# Side-chain recognition between a minibinder and a sulfur carrier subunit

The starting design was a helical minibinder of 91 residues, modelled against the molybdopterin synthase sulfur carrier subunit from Planctomycetota.

Target: MQHLSDADRRRGRQTHLAPRPVPRAGLRPHARTGRPPQETHSRSGIIMIFHVRLFARARDLGGADHAALDLPNGATVADMRRRLVALHPQLADLAGKCAVAVDAEFADDNRVLTEGAEIALLPPVSGG

Starting binder: MSSKEERKMERLKRRRERFLVKARIYITEMQEVLKSPDKKKIRKAFKKKAKKYEELVKDYEELKKSFPDDKSLDFLLKLMLEIQKVRERLN

Predicted structure:
Amino acid sequence: MQHLSDADRRRGRQTHLAPRPVPRAGLRPHARTGRPPQETHSRSGIIMIFHVRLFARARDLGGADHAALDLPNGATVADMRRRLVALHPQLADLAGKCAVAVDAEFADDNRVLTEGAEIALLPPVSGG
Amino acid sequence: MSSKEERKMERLKRRRERFLVKARIYITEMQEVLKSPDKKKIRKAFKKKAKKYEELVKDYEELKKSFPDDKSLDFLLKLMLEIQKVRERLN
């Protein structure tokens, strides 16, 4: 049975079952009810907010010193660039030209981002 | 090269990389502030980043011992020194 799945009578929602989380652990979200967090109570979990520091023209185009990006756990620098551009289309050309630093080290696009990472989008420096 | 020597070189390369990143951040932030006509804002930025500047100069001096011909280190130090000349004129 099994592989078609869903058979779903209609496709997506069939919800059968919500794949994985399931175990409803769900009930677990309340487990820490003692903590009045935070605004992140909006949803649970696996989506994290990363703040990317912007400088110079990127800051001007982004309209702020930082961009807040919602990304899933396990996202890479490449995913971060895509999300940044999705939220700030005017950065599309520049975002690919900037280096990315994570925790004060240059990071290539394959680097996985961890919670709490300090991320900066660094434009080229020039001087003369 | 032995495994021990490889790990030492990797640590040195990471230290160099961290300097390059931190120096670029310092330069970018200061070059942006220097565009402001507000001299009080500029003086405040130099005070706020004075410790960072001193740490970067110390890091440069140490890294040059291991990377004496590294033009990227020298280039970034040159830009940092050009920024400091502006501070001298604000006095």

The binder lay against the target mainly through its first helix. At one end of the contact, binder E17, R18, L20, V21 and K22 met the target loop carrying A104, E105 and F106. In the middle, binder R24, I25 and T28 faced a largely nonpolar surface that included target F55, L122 and V125. Farther along, binder E29 and E32 formed salt bridges with target R53 and R59, respectively. From the third helix, binder L79 rested on target V125 and G127.

All structures, and all judgments of whether a change helped, hurt or preserved binding, came from computation rather than measurement. Each variant was made from, and compared with, the best design up to that point, called the incumbent.

## S36N

The S36N change left predicted binding essentially unchanged. Binder position 36 lay in a loop, where neither serine nor asparagine made a lasting contact with the target. Exchanging small polar residues away from the interface apparently mattered little, and the starting design remained the incumbent.

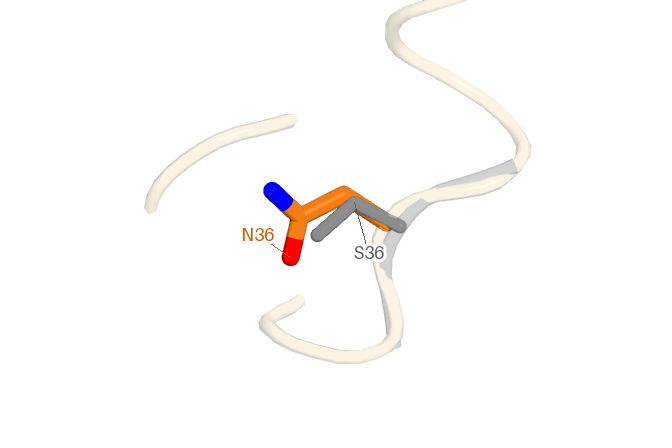
S36N, with no target residue near enough to draw; close-ups show the old side chain in gray, the new one in orange and target residues in blue. The close-ups each come from a single predicted structure, whose polar contacts are dashed; the text follows the consensus of the predictions, so the two can differ.

## L20F

With L20F, the modelled interaction got weaker. Binder L20, on the first helix, had packed against target F106, but the variant could not be placed reliably, so its new contacts were unknown. Although aromatic rings often pack well together, the larger, stiffer phenylalanine may have lacked room here. Leucine was retained.

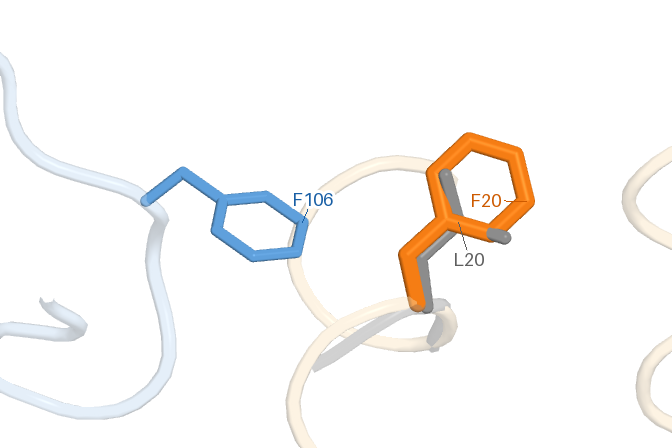
L20F beside target F106.

## I25T

Predicted affinity decreased sharply with I25T. Binder I25 had rested on target F55 and L122 in the middle of the interface, and the variant had no dependable pose. Threonine keeps the branching of isoleucine but is shorter and carries a hydroxyl group, so it probably covered this nonpolar patch poorly. The change was dropped.

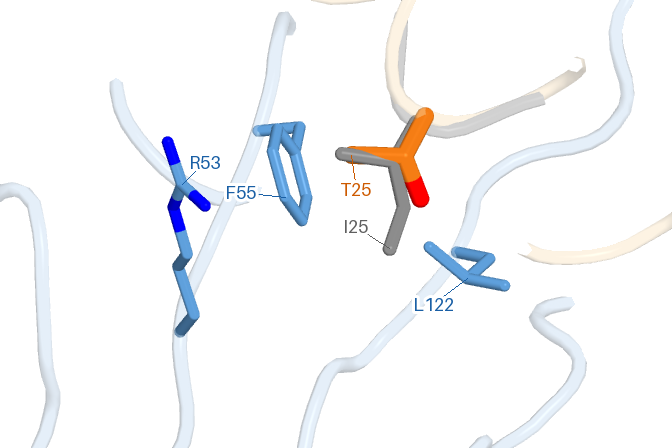
I25T with target R53, F55 and L122.

## E29Y

E29Y greatly reduced predicted binding and was discarded. Binder E29 had both paired with target R53 and packed against target F55. Tyrosine might in principle stack on either, but no convincing arrangement emerged. The missing negative charge was a plausible cause.

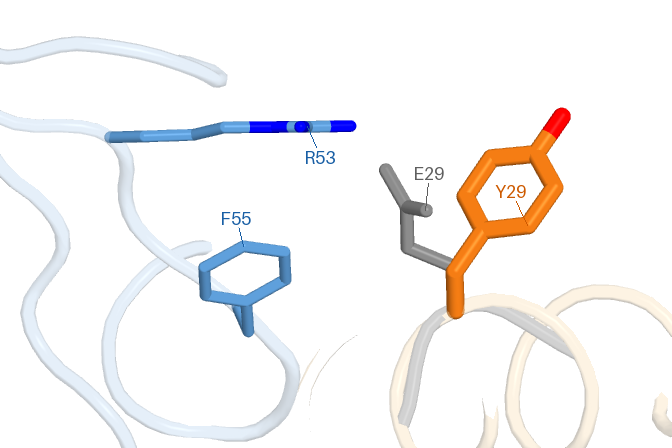
E29Y near target R53 and F55.

## E29L

The modelled interface also deteriorated severely with E29L, leaving the binder's position uncertain. Leucine is close to glutamate in size and could have offered nonpolar surface to target F55, but it cannot form a salt bridge with target R53. The result suggested that packing could not substitute for the charge pair, and E29 stayed.

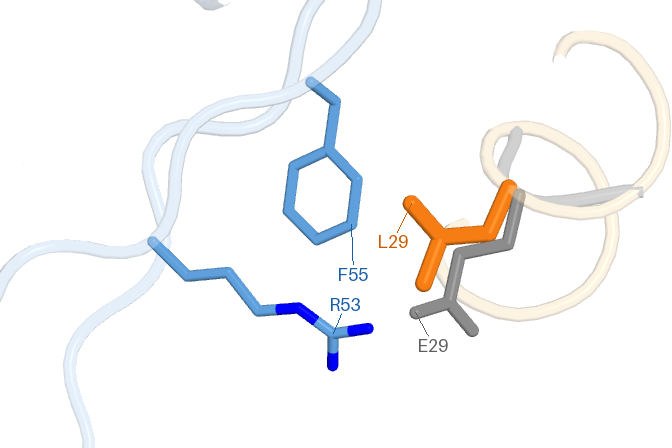
E29L with target R53 and F55.

## R14H

R14H reduced predicted binding. Binder R14, early in the first helix, had only grazed target E105, and the variant yielded no trustworthy pose. Histidine is shorter than arginine and mostly neutral, but so marginal a contact did not readily explain the loss. The incumbent stood.

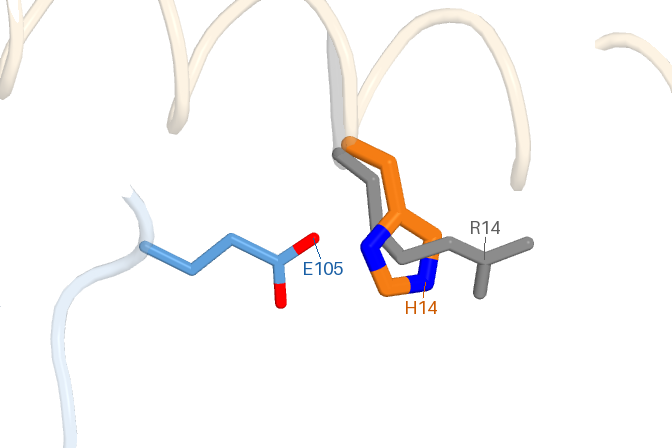
R14H beside target E105.

## I25A

With I25A, the modelled interaction became much weaker. No reliable complex was obtained, and a lone methyl group could hardly have reproduced the packing of isoleucine on target F55 and L122. Since nonpolar alanine fared poorly just as polar threonine had, the position appeared to need hydrophobic bulk. Isoleucine was kept.

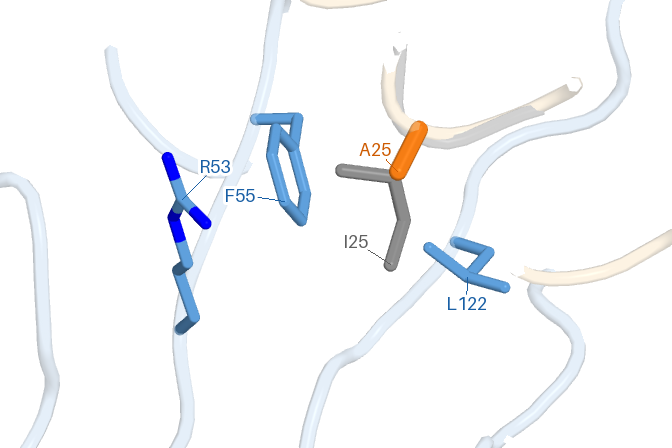
I25A near target R53, F55 and L122.

## E29W

Predicted affinity decreased with E29W, though less steeply than with tyrosine or leucine. Tryptophan offered a broad ring in place of the carboxylate that had paired with target R53, but the pose was too uncertain to show whether it reached that residue or target F55. It was not adopted.

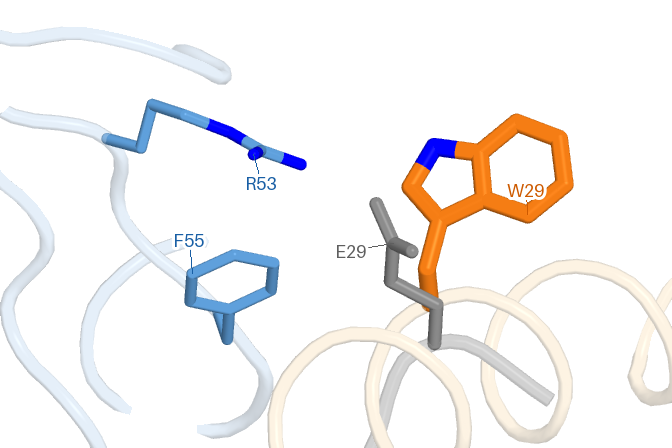
E29W with target R53 and F55.

## E29A

E29A weakened the modelled interaction and was likewise set aside, again without a well-defined pose. Alanine suits a helix and is unlikely to crowd its neighbours, so excess bulk could not account for all the losses at this position. Every replacement had removed the charge facing target R53, the likeliest common cause, although this did not explain why some cost more than others.

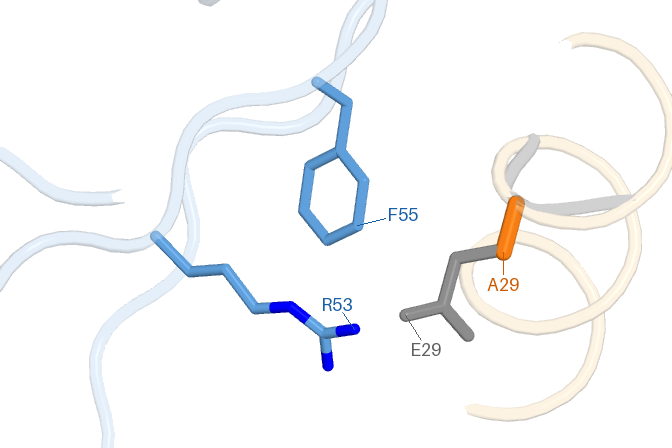
E29A near target R53 and F55.

## R24Y

The R24Y variant showed reduced predicted binding. Binder R24 had packed on target F106 and V125 and made hydrogen bonds to the backbone of target L122 and P123. Tyrosine's contacts could not be established with confidence. Its rigid ring and terminal hydroxyl may have fitted badly where a flexible chain had lain, and the starting design remained the incumbent.

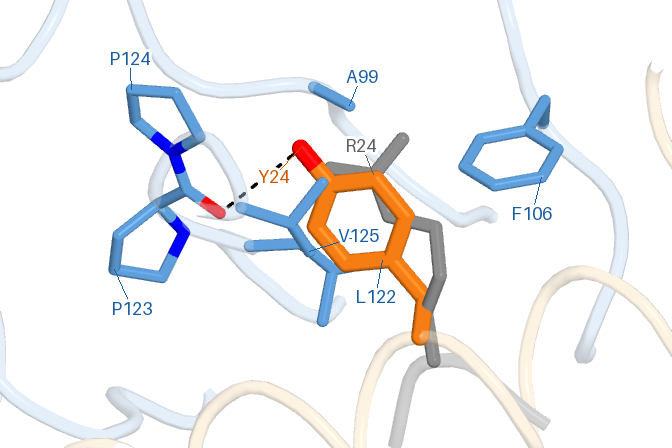
R24Y among target A99, F106, L122, P123, P124 and V125.

## E17S

Predicted binding improved greatly with E17S. Binder E17 had packed on target F106, but it had also held its negative charge close to that of target E105. Serine removed this pairing of like charges and formed a hydrogen bond to the backbone of target F106. One helical turn away, binder V21 gained packing against target L122.

Relief of repulsion and the new hydrogen bond probably both helped, although a single substitution could not separate their contributions. This variant became the incumbent.

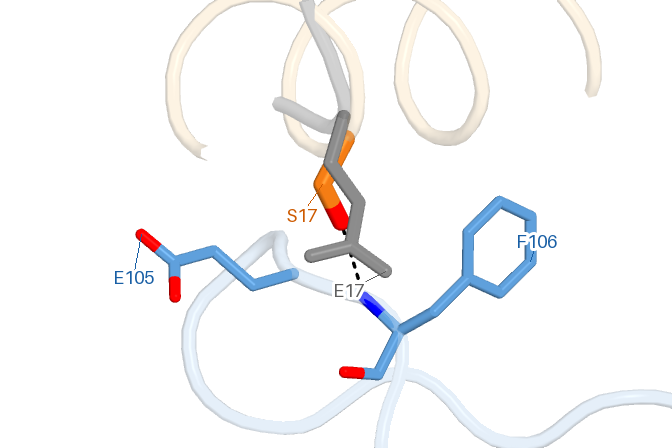
E17S beside target E105 and F106.

## T28F

T28F, added to the design carrying S17, increased predicted affinity. Binder T28 had touched only target F55, whereas phenylalanine spread across target F55, A56, L122, P123 and V125. The ring seemed to fill a nonpolar site that threonine had left largely unused.

Neighbouring contacts shifted as well. Binder E32 gained packing on target R59, while binder I27 lost its contact with target V125, binder E29 its packing on target F55, and binder Q31 a hydrogen bond to the backbone of target S126. The broader packing apparently outweighed these losses, and F28 was carried forward with S17.

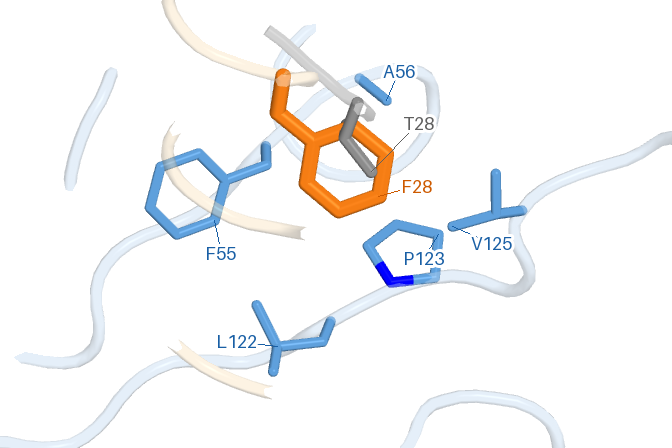
T28F among target F55, A56, L122, P123 and V125.

## R14H alongside S17 and F28

Tried on this incumbent, R14H left predicted binding about the same. Arginine had again made only a glancing contact with target E105, while histidine packed against it and formed a hydrogen bond. These contacts brought no clear benefit, so R14 stayed. The same change had been harmful in the starting design; the improved interface may have been more tolerant of disturbance at its edge.

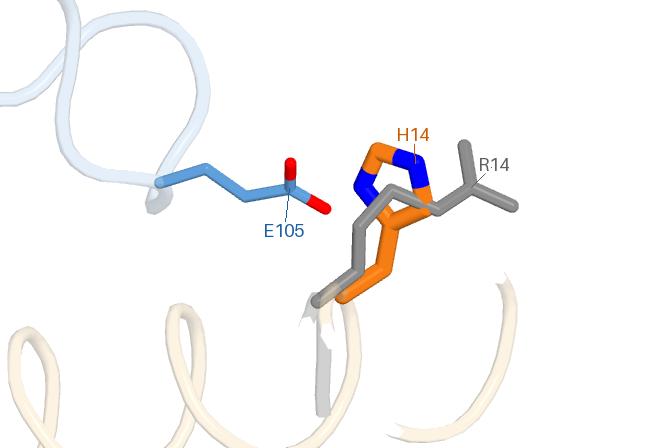
R14H with target E105.

## E32D

The modelled interaction held steady with E32D. Binder E32 had packed on and formed a salt bridge with target R59, while lying near the like charge of target D60. The shorter aspartate kept both interactions with R59 and no longer approached D60, without an evident gain. Either acid seemed adequate, and the incumbent kept glutamate.

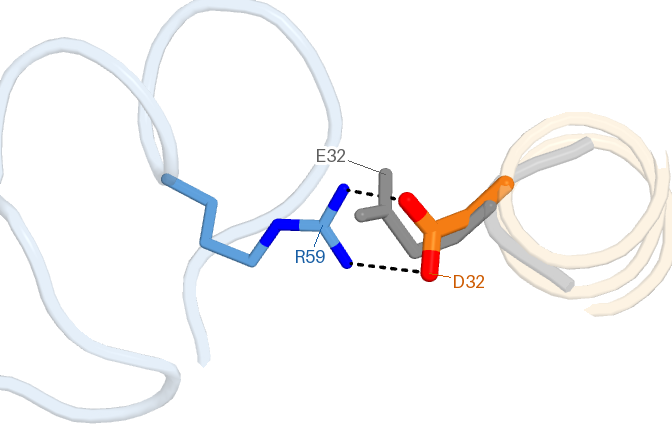
E32D beside target R59.

## L20A

L20A made no appreciable difference to predicted affinity. Alanine still packed on target F106, as leucine had, suggesting that most of the leucine side chain was dispensable. Position 20 thus appeared to tolerate shrinking better than enlargement, although phenylalanine had been tested on a different background. L20 was retained.

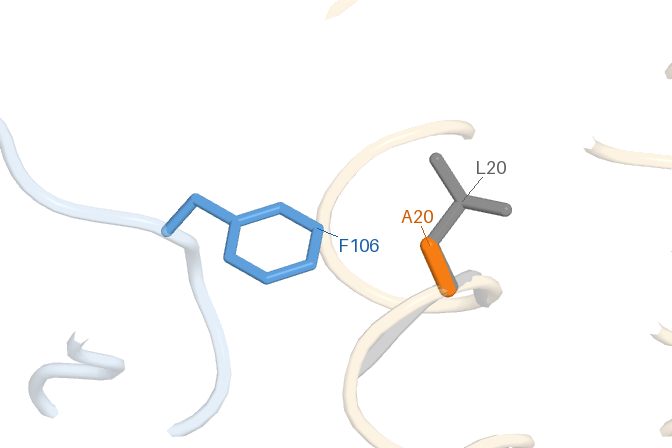
L20A beside target F106.

## R24I

The modelled interface improved with R24I. Arginine's hydrogen bonds to the backbone of target L122 and P123 disappeared, as did its packing on target F106. Isoleucine instead packed directly on target L122 and maintained the contact with target V125.

Burying a charged group costs favorable interactions with water, and arginine's hydrogen bonds may not have repaid that cost. Their loss was therefore unlikely to be the whole explanation for the earlier tyrosine result. A compact aliphatic side chain seemed to suit this surface better, and the variant became the incumbent.

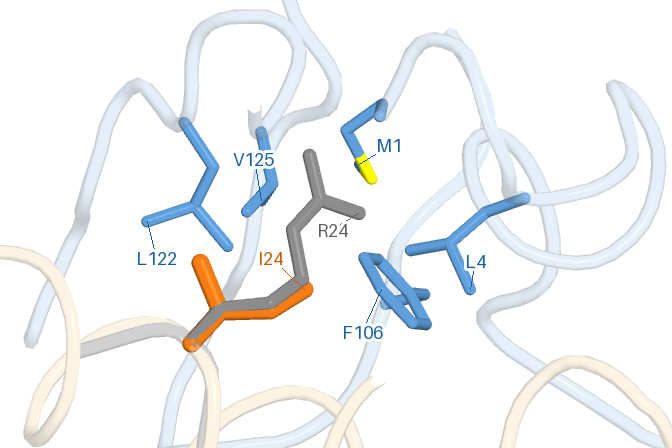
R24I with target M1, L4, F106, L122 and V125.

## The resulting design

The best design overall combined E17S, T28F and R24I. Its predicted binding was much stronger than that of the starting design, and its interface was modelled with confidence.

Final binder: MSSKEERKMERLKRRRSRFLVKAIIYIFEMQEVLKSPDKKKIRKAFKKKAKKYEELVKDYEELKKSFPDDKSLDFLLKLMLEIQKVRERLN

The first helix still supplied most contacts, with binder R14 and R18 forming salt bridges to target E105. The target's N-terminal region also took part: binder R16 paired with target D8, binder S72 formed a hydrogen bond to it, and binder F75 and L76 packed on target L4. Like charges remained close between binder R16 and target R11, binder E32 and target D60, and binder D70 and target D8.

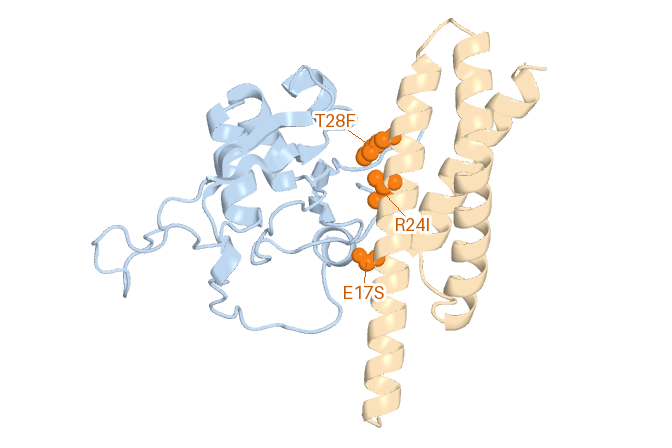
The whole final complex, with the target in pale blue, the binder in pale orange and the side chains that differ from the start as orange spheres.

## What the target asks of a binder

The predictions favored a helix with a hydrophobic centre covering target F55, L122 and V125. It called for a compact aliphatic residue at binder position 24, isoleucine's bulk at 25 and a large nonpolar side chain such as phenylalanine at 28. Binder V21 extended this surface toward target F106, though it was never varied.

On the flanks, the predictions favored a small, neutral hydrogen-bonding residue at binder position 17 and glutamate at 29, opposite target R53. Either acid served at 32, opposite target R59, and positions 20 and 36 allowed some freedom, as did 14 in the improved design. They argued against an acid at 17 beside target E105, smaller residues at 25, uncharged replacements at 29, and the aromatic rings tried at 20 and 24.